# An antibody Fv on the K158 face of a DUF1854 protein

The surface this antibody covers is a patch of loops and short helical stretches, bordered by strands, on a bacterial DUF1854 domain-containing protein. All structures and binding outcomes here are computed, not measured.

Target: MNPISIEDELEVLDYKRIEFRINPFEELEVYLPDGTFHSPVVPLRSFPVTDVNRYISIIKDDRKREEVCLIEDIQHLTESSRWVLENALSKAYYKPVITRLLSIERRSGGISVWKVETNKGEITIDLRRRDSVTDYDNGHLLIADIDGNRYEIPNYYKMDEKSIKLIMSHV

Starting Fv: VH: EVQLLESGGGLVQPGGSLRLSCAASGFTFSDYDMSWVRQAPGKGLELVSDIDKEKYLGATYYSDSVKDRFTISRDDSKNTLYLQMNSLRAEDTAVYYCTVEEGTNLAYWGQGTLVTVSS VL: DIQLTQSPSSLSASVGDRVTITCRASQSISDDILYLIHWYQQKPGKAPKLLIYRNSKLQSGVPSRFSGSGSGTDFTLTISSLQPEDFATYYCQHILTRLFTFGGGTKVEIK

Computed backbone of the complex, before any changes:
């Protein structure tokens, strides 16, 4: 005697009782309808190209990386939780493409300040002088700022001469 | 197996137009930057134009000799690279090669299509 | 603009000979720019084929008798024991500021 309604109850997950919050350390947290609480968590798109707002896996941010829930569609969430989750997804999948370097300025504490043009507009990024640049060969660089945001230089041999010289003086 | 098949070459008068196509297969076309390279009879190799993958905004480059006359484009849904050539000149006479870029080199080449511009 | 000068422009050699072709950039690695030199083989009536990439790395399917070396502004392609199928024209290439620049070519002919 297996109640078929268990599947229906899982299908009727009460999204209005799912609450996403940001803690004071800017980490995502989730409160589930069953009364459990998980912090910190990270959102992961199951279909990051074809369906960016559906099937969002919520993963514990620890060594086990256990999934704590699957959001079938963010539109089912309350407005406040949808906004929090959308913002967290935007940050997790934010990776501007750097198209031109305008300047590099050295600051105290081993910090370099890069003014850059990107596909998302002109931005200023703060990065540590060491270990902030990963070289994937053929002019492909990944840049990490002090906040852990990532930026991509697809091929610096395709950039203007000033940008190439600035990059080479730093790395 | 990577395959690149150029077409659209032929004989054209100065001032005329041609559109070259390159049908690509055997690799994920959308993952690669692409270029056109030409070789005049008995001469060396010359970059004509290149185009980035759309993930990197599809940025384009043209050699000075063809700028404002030629337009590179790509259609990733059809795995096809294009070169629209307008205002053709005798010095545009060459074999035109479609190539796949691997960062800083040109890893795969088509067999080329001949464009002859003569009055 | 940076030019690549290949030397010699042509050479004659016998099967089994060691052949060395040079490629020289018109500027040193002046300041901070690293040249990555690539080598191509072109047989008459055929498209170029990548042999060596990033100065010294052998492209898949290319015989080990081909090798590349060099740094700064001077780069070489070496064929350790010339074979009949190696008679071709060889080009070096680099990229800077989106411009793919080729050397003028070196024709290797049978003696």
């Amino acid at each position: 005697m297996n109640p078929i309604s268990i599947e229906d109850e899982l299908e009727v997950l009460d999204y209005k009782r799912i609450e996403f919050r940001i803690n004071p350390f800017e980490e995502l947290e989730v409160y589930l309808p069953d009364g459990t609480f998980h912090s910190p968590v990270v959102p992961l798109r199951s279909f990051p190209v074809t369906d960016v707002n559906r099937y969002i896996s919520i993963i514990k941010d620890d060594r086990k990386r256990e999934e704590v829930c699957l959001i079938e569609d963010i539109q089912h969430l309350t407005e406040s939780s949808r906004w929090v989750l959308e913002n967290a997804l935007s940050k997790a999948y934010y990776k501007p493409v750097i198209t031109r370097l305008l300047s590099i300025e050295r600051r105290s504490g081993g910090i370099s300040v890069w003014k850059v043009e990107t596909n998302k507009g002109e931005i200023t990024i703060d990065l540590r002088r060491r270990d902030s640049v990963t070289d994937y060969d053929n002019g492909h660089l990944l840049i990490a700022d002090i906040d852990g945001n990532r930026y991509e230089i697809p091929n610096y041999y395709k950039m203007d001469e000033k940008s190439i010289k600035l990059i080479m003086s730093h790395v | 197996e990577v395959q690149l098949l150029e077409s659209g070459g032929g004989l054209v008068q100065p001032g005329g137009s041609l559109r070259l196509s390159c049908a690509a297969s055997g690799f994920t076309f959308s993952d690669y930057d692409m270029s056109w390279v030409r070789q005049a009879p008995g001469k060396g190799l010359e970059l004509v134009s290149d185009i980035d993958k759309e993930k990197y905004l599809g940025a384009t480059y043209y050699s000075d000799s063809v700028k404002d006359r030629f337009t590179i484009s790509r259609d990733d849904s059809k795995n096809t690279l294009y070169l629209q050539m307008n205002s053709l000149r005798a010095e545009d006479t060459a074999v035109y090669y479609c190539t796949v870029e691997e960062g800083t080199n040109l890893a795969y080449w088509g067999q080329g299509t001949l464009v002859t511009v003569s009055s | 603009d940076i030019q690549l000068t290949q030397s010699p422009s042509s050479l004659s050699a016998s099967v089994g000979d060691r052949v060395t072709i040079t490629c020289r950039a018109s500027q040193s690695i002046s300041d901070d720019i690293l040249y990555l030199i690539h080598w191509y083989q072109q047989k008459p009536g055929k498209a170029p084929k990548l042999l060596i990439y990033r100065n010294s790395k052998l492209q898949s399917g290319v015989p080990s008798r081909f090798s590349g070396s060099g740094s700064g502004t001077d780069f070489t392609l070496t064929i350790s024991s010339l074979q009949p199928e190696d008679f071709a024209t060889y080009y070096c290439q680099h990229i800077l500021t989106r411009l793919f620049t080729f050397g003028g070519g070196t024709k290797v002919e049978i003696k």

H: and L: mark the binder's heavy and light chains, each numbered sequentially, and target residues have no prefix. At the start, the target's K158 forms salt bridges with H:D33, H:D50, H:D52 and H:E101. Its neighbour Y157 lies against CDR-L1, CDR-L3 and CDR-H3. Farther out, CDR-H2 covers V97, E152 and P154, and CDR-L2 reaches D137.

Each variant is built on and compared with the incumbent, the best design so far.

## CDR-L3 and CDR-H2

Q: Do L:I95L and L:T97W impair binding to the target?

A: No, they are predicted to improve it. In CDR-L3, L:L95 packs against Y157 and K158 as isoleucine did. L:W97 keeps the main-chain hydrogen bond to Y157 and the contact with E161, but leaves D160. Elsewhere, L:I33 gains packing on I164, and L:R54 trades its D137 salt bridge for a hydrogen bond to that residue's backbone. More nonpolar contact along the helix may explain the gain. Both substitutions enter the incumbent.

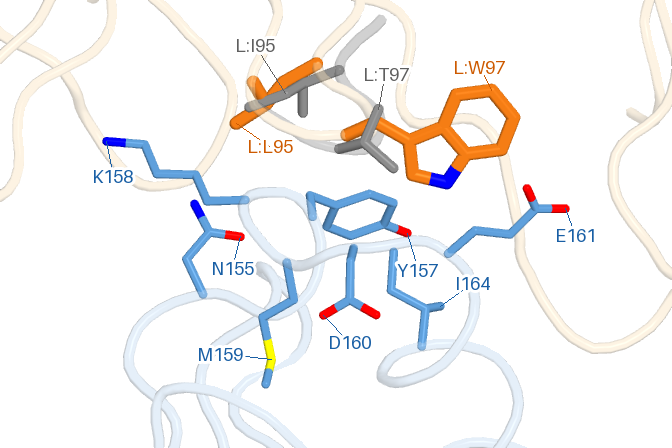
L:T97W and L:I95L near Y157, K158 and E161, with old side chains gray, new ones orange and target residues blue. Dashes in these pictures mark polar contacts in a single prediction; the description keeps to bonds found in a majority of the models.

Q: Is binding preserved, improved or reduced following H:Y56N, L:L95F and L:F100Y?

A: Greatly reduced, by prediction. H:Y56 lies across V97, E152 and P154 and hydrogen-bonds to E152, whereas the smaller asparagine reaches only P154. L:F95 retains its position's contacts, but L:Y100 only grazes K158, which the phenylalanine packed against. H:K55 and L:R54 gain salt bridges, apparently too little to offset the lost packing.

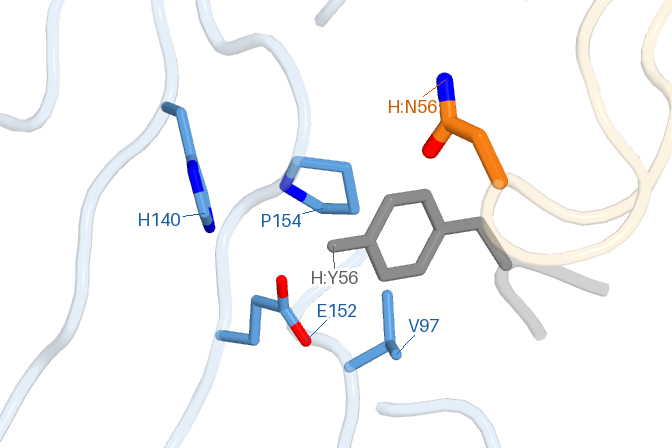
H:Y56N beside V97, E152 and P154.

Q: What consequence do H:Y56R and L:L95N have for binding?

A: Predicted binding becomes much weaker. The variant has no reliable placement on the target, so only the old contacts can guide us. Arginine could pair with E152 but may cover V97 and P154 less well than a ring, while asparagine puts a polar amide where leucine met Y157 and K158.

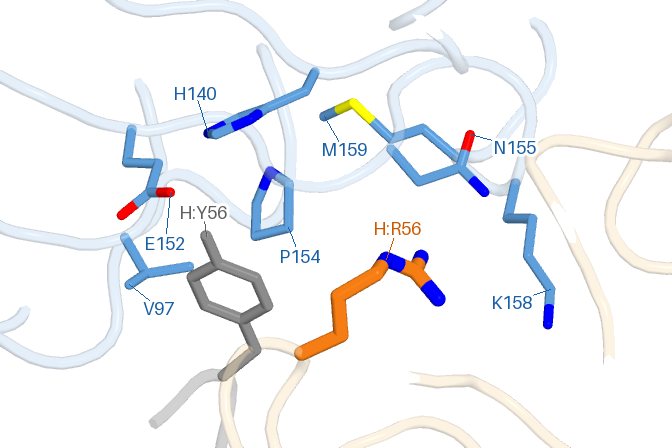
H:Y56R near V97, E152 and P154.

Q: Would you expect H:K55I and L:R54E to destabilise the complex?

A: Yes, it is likely much less stable, and the model finds no convincing pose. Removing H:K55 should ease repulsion from the target's K95. However, glutamate at L:54 cannot donate arginine's hydrogen bond to the D137 backbone, and it brings negative charge toward an aspartate. That is a plausible cause, though untested alone.

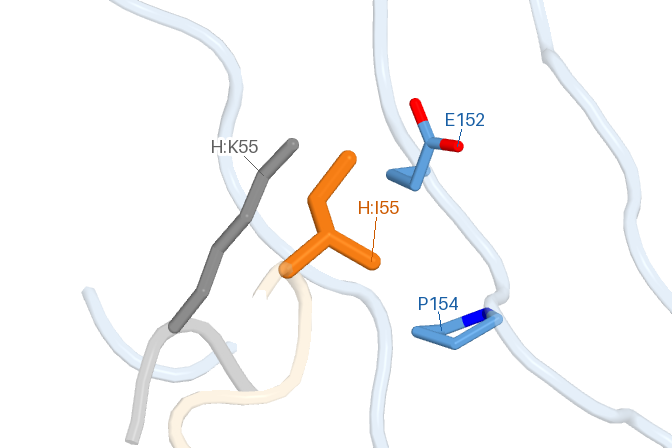
H:K55I near E152 and P154.

## Around Y157 and K158

Q: Do L:L96V and L:R98K impair binding?

A: Yes, the prediction is severe impairment, with no dependable docking. L:L96 only brushes Y157 and I164, while L:R98 packs against K158 despite their like charges and bonds to Y157 through the main chain. Both substitutions are conservative, and these contacts do not explain so large a drop.

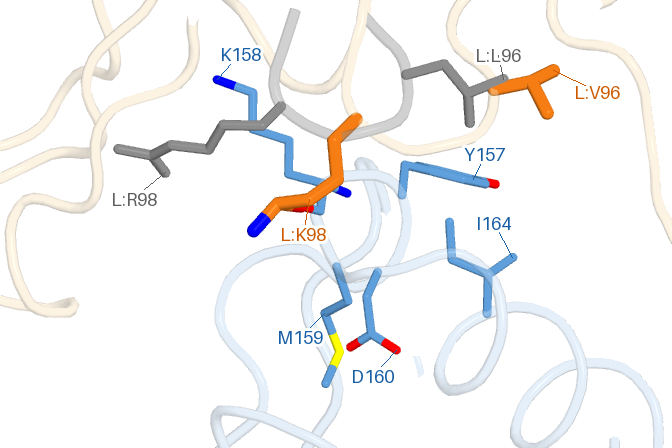
L:R98K and L:L96V near Y157, K158 and I164.

Q: Is binding preserved, improved or reduced after H:D52W and L:R98Q?

A: Sharply reduced in the model. L:Q98 looks comfortable: it removes a positive charge beside K158, keeps arginine's packing and main-chain bond, and adds a hydrogen bond to the K158 backbone. H:W52, however, replaces a salt bridge to K158 with packing, and L:R54 loses its bond to D137. The missing carboxylate is a reasonable suspect.

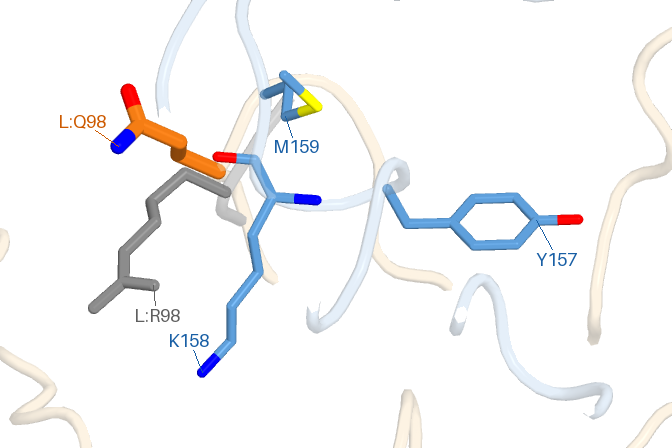
L:R98Q beside Y157, K158 and M159.

## CDR-L1 and CDR-H3

Q: What do L:D32S, L:L34F and L:W97G do to binding?

A: It is predicted to become weaker. L:S32 hardly reaches M168, which aspartate packed against, and L:G97 has no side chain to lay on E161. Positions L:34 and L:97 keep their backbone bonds to Y157, but L:R98 loses its own. L:L96 takes over from L:I33 on I164. Thinner coverage of the helix may be the cost.

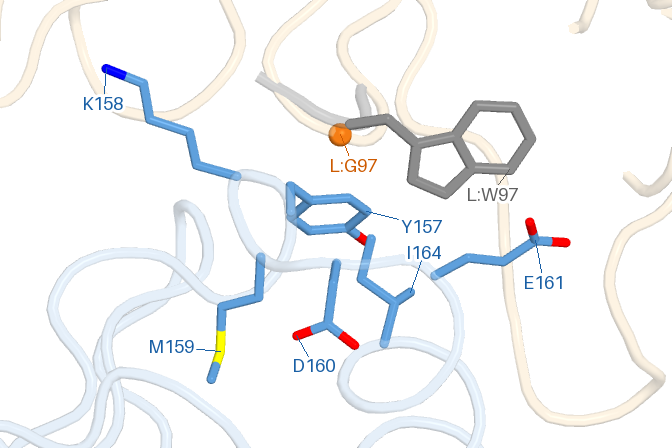
L:W97G near Y157, D160 and E161.

Q: Would you expect H:G103Y, L:S30Q and L:D32N to destabilise the complex?

A: No, it is likely stabilised. In CDR-H3, H:Y103 keeps glycine's backbone bond to N155, packs against N138 and H140, and hydrogen-bonds to H140. In CDR-L1, L:Q30 reaches K165 where serine had no lasting contact, and L:N32 stays on M168. L:R54 also gains packing on N138. A wider footprint probably helps, though the credit cannot be divided. All three substitutions join the incumbent.

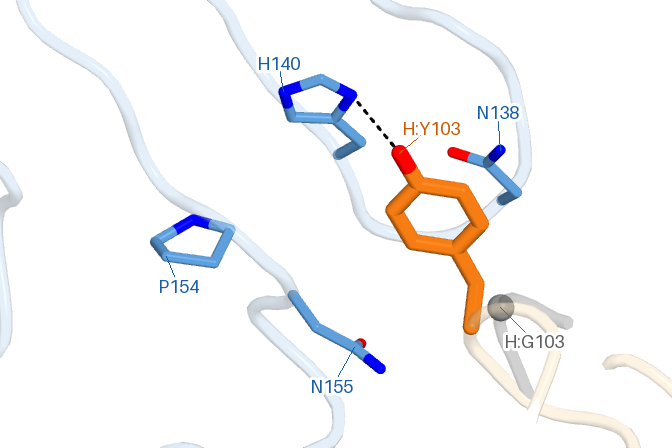
H:G103Y beside N138, H140 and N155.

## The loop from D137 to H140

Q: Do H:E101D, H:Y103F and L:R54S impair binding?

A: Yes, heavily, according to the prediction. Aspartate is a methylene shorter than glutamate, and H:D101 loses the salt bridge to K158. H:F103, lacking a hydroxyl, leaves H140 and packs on N138, G139, N155 and Y157. L:S54 makes no stable contact in place of arginine's hold on D137 and N138. Each gives up a polar interaction, and any could matter.

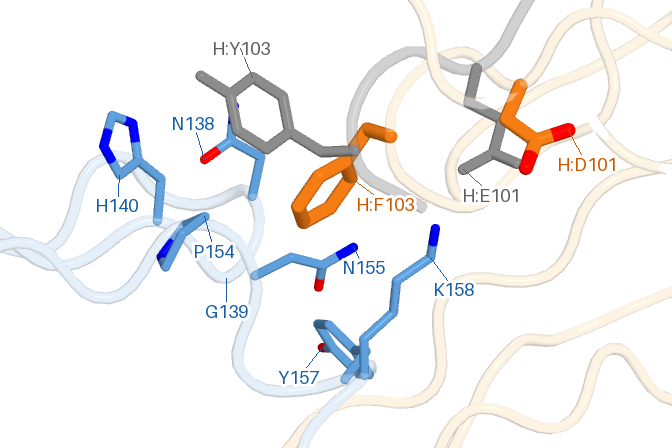
H:Y103F and H:E101D near N138, H140 and K158.

Q: Is binding preserved, improved or reduced with H:D52S, H:Y103I and L:L36I?

A: The computed binding is far lower. H:S52 abandons the salt bridge to K158. H:I103 keeps N138 and the backbone bond to N155 but misses H140, and L:I36 holds Y157 while losing N138. Packing by H:Y56 on E152 and L:Q30 on K165 also goes. A new salt bridge from H:K55 to E152 apparently cannot compensate.

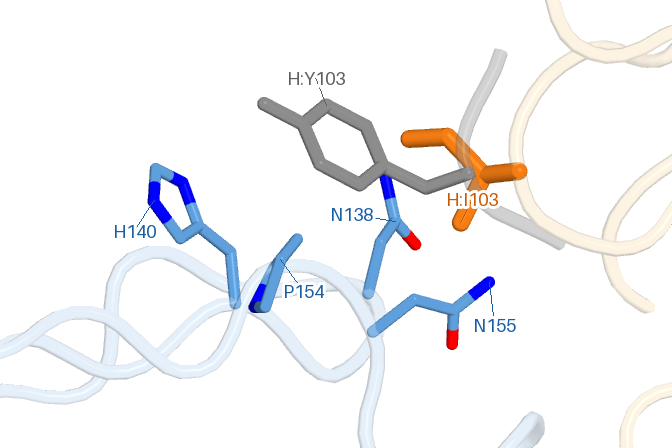
H:Y103I beside N138, H140 and N155.

Q: What follows from H:Y103N, L:L34F and L:R54Y?

A: Much weaker predicted binding, with no trustworthy pose. Asparagine may be too short to reach H140, and tyrosine at L:54 lacks arginine's charge and flexibility beside D137. Phenylalanine at L:34 kept its backbone bond to Y157 earlier, although that variant also fared worse.

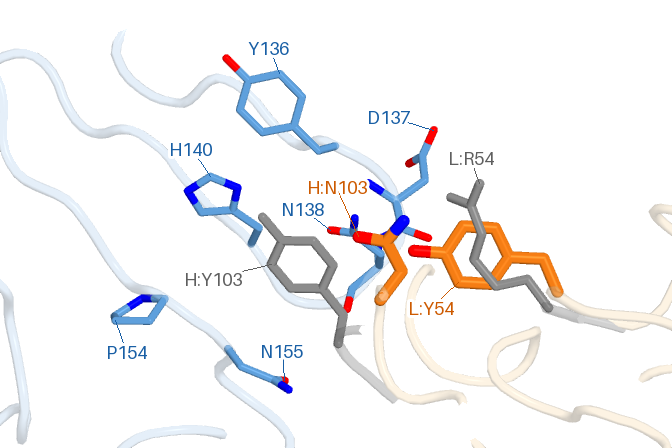
H:Y103N and L:R54Y near D137, N138 and H140, with the variant overlaid on the incumbent's pose.

Q: Would you expect H:Y103T and L:R98E to destabilise the complex?

A: Yes, probably by a wide margin, and its geometry is uncertain. Threonine offers a hydroxyl without tyrosine's reach or ring. Glutamate at L:98 might seem a natural partner for K158, but that lysine is already surrounded by acids, and another could repel them.

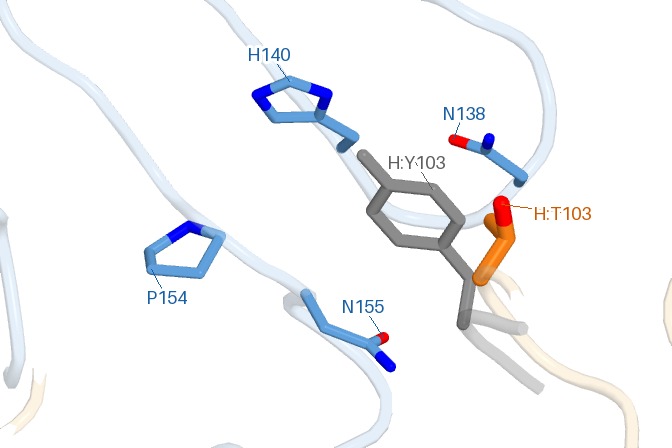
H:Y103T near N138 and H140, superimposed on the incumbent's pose.

## The K158 pocket and its rim

Q: Do L:L95Y and L:R98G impair binding?

A: Yes, a large loss is predicted, and the binder cannot be placed with confidence. Tyrosine may crowd the space leucine fills against Y157 and K158. Glycine removes the side chain that packs on K158 and may loosen CDR-L3.

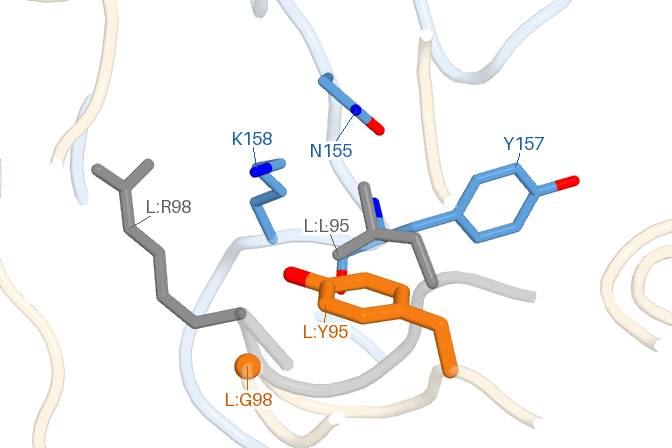
L:L95Y and L:R98G near N155, Y157 and K158.

Q: Is binding preserved, improved or reduced following H:D33Y and H:K55Y?

A: Strongly reduced in the prediction, with no clear binding mode. Tyrosine at H:55 removes the like charge near K95, but at H:33 in CDR-H1 it replaces a salt-bridge partner of K158 with a bulky neutral ring. The latter seems the likelier problem.

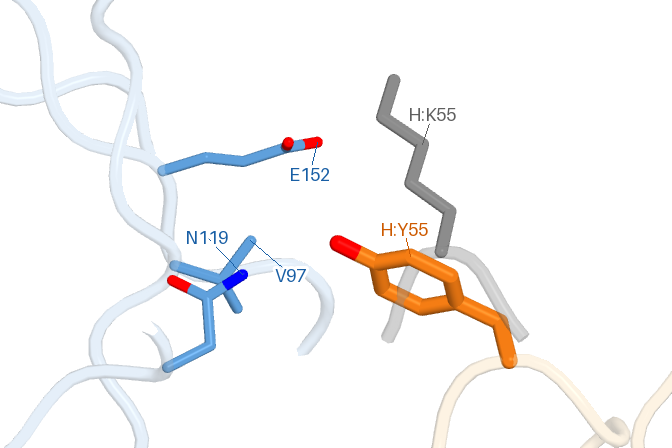
H:K55Y near V97, N119 and E152.

Q: What consequence do H:Y103F, L:Q30R and L:L36R have?

A: Binding is expected to be far weaker, and no credible pose emerges. Phenylalanine cannot make the hydrogen bond to H140. Arginine at L:30 would face the positive K165, and at L:36 it would put a charge where leucine packs on N138 and Y157.

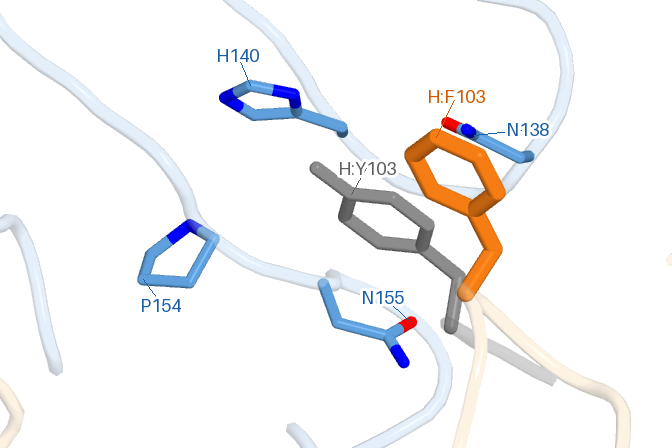
H:Y103F near N138 and H140, with the variant laid over the incumbent's pose.

Q: Would you expect H:D33W and L:L96S to destabilise the complex?

A: Yes, likely to a large degree, and the docking is unresolved. Tryptophan, like tyrosine, takes away the H:33 carboxylate beside K158. L:L96 has only marginal contact with Y157 and I164, so any cost of serine might come through loop shape.

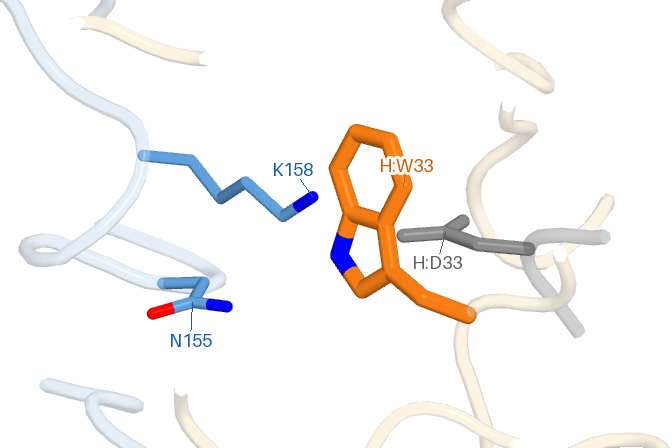
H:D33W near N155 and K158.

## What this surface wants

The best design carries H:G103Y, L:S30Q, L:D32N, L:I95L and L:T97W. It is predicted to bind better than the start, with moderate confidence in the modelled interface.

Final Fv: VH: EVQLLESGGGLVQPGGSLRLSCAASGFTFSDYDMSWVRQAPGKGLELVSDIDKEKYLGATYYSDSVKDRFTISRDDSKNTLYLQMNSLRAEDTAVYYCTVEEYTNLAYWGQGTLVTVSS VL: DIQLTQSPSSLSASVGDRVTITCRASQSIQDNILYLIHWYQQKPGKAPKLLIYRNSKLQSGVPSRFSGSGSGTDFTLTISSLQPEDFATYYCQHLLWRLFTFGGGTKVEIK

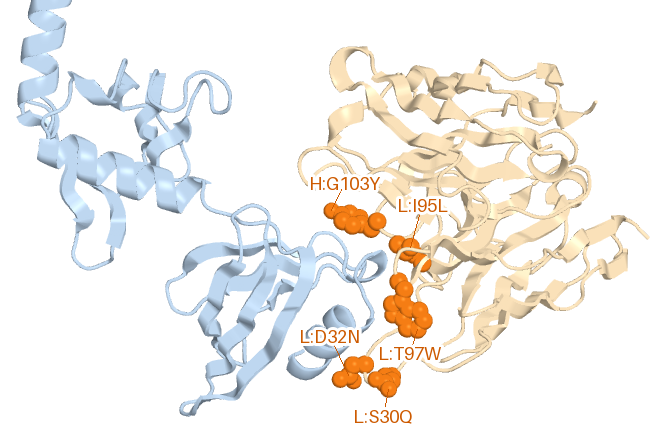
The final complex, with the target pale blue, the binder pale orange and the side chains that differ from the start as orange spheres.

Every variant combines substitutions, so preferences at single positions are inferences. The predictions favor acids around K158: aspartates at H:33, H:50 and H:52, and the longer glutamate at H:101. They favor leucines at L:36 and L:95 against Y157, phenylalanine at L:100 against K158, and backbone hydrogen bonds to Y157 from L:34, L:97 and L:98.

Around that core, they favor side chains with reach: tyrosine at H:56 for V97, E152 and P154, tyrosine at H:103 for N138 and H140, and arginine at L:54 for D137. Along the helix, L:W97 covers E161, L:I33 covers I164, and the amides L:Q30 and L:N32 meet K165 and M168.

They argue against removing or shortening the acids, shrinking either tyrosine, or putting polar or aromatic residues at L:95. L:R98 also seems worth keeping despite its charge, since every variant that replaces it is predicted to bind much more weakly.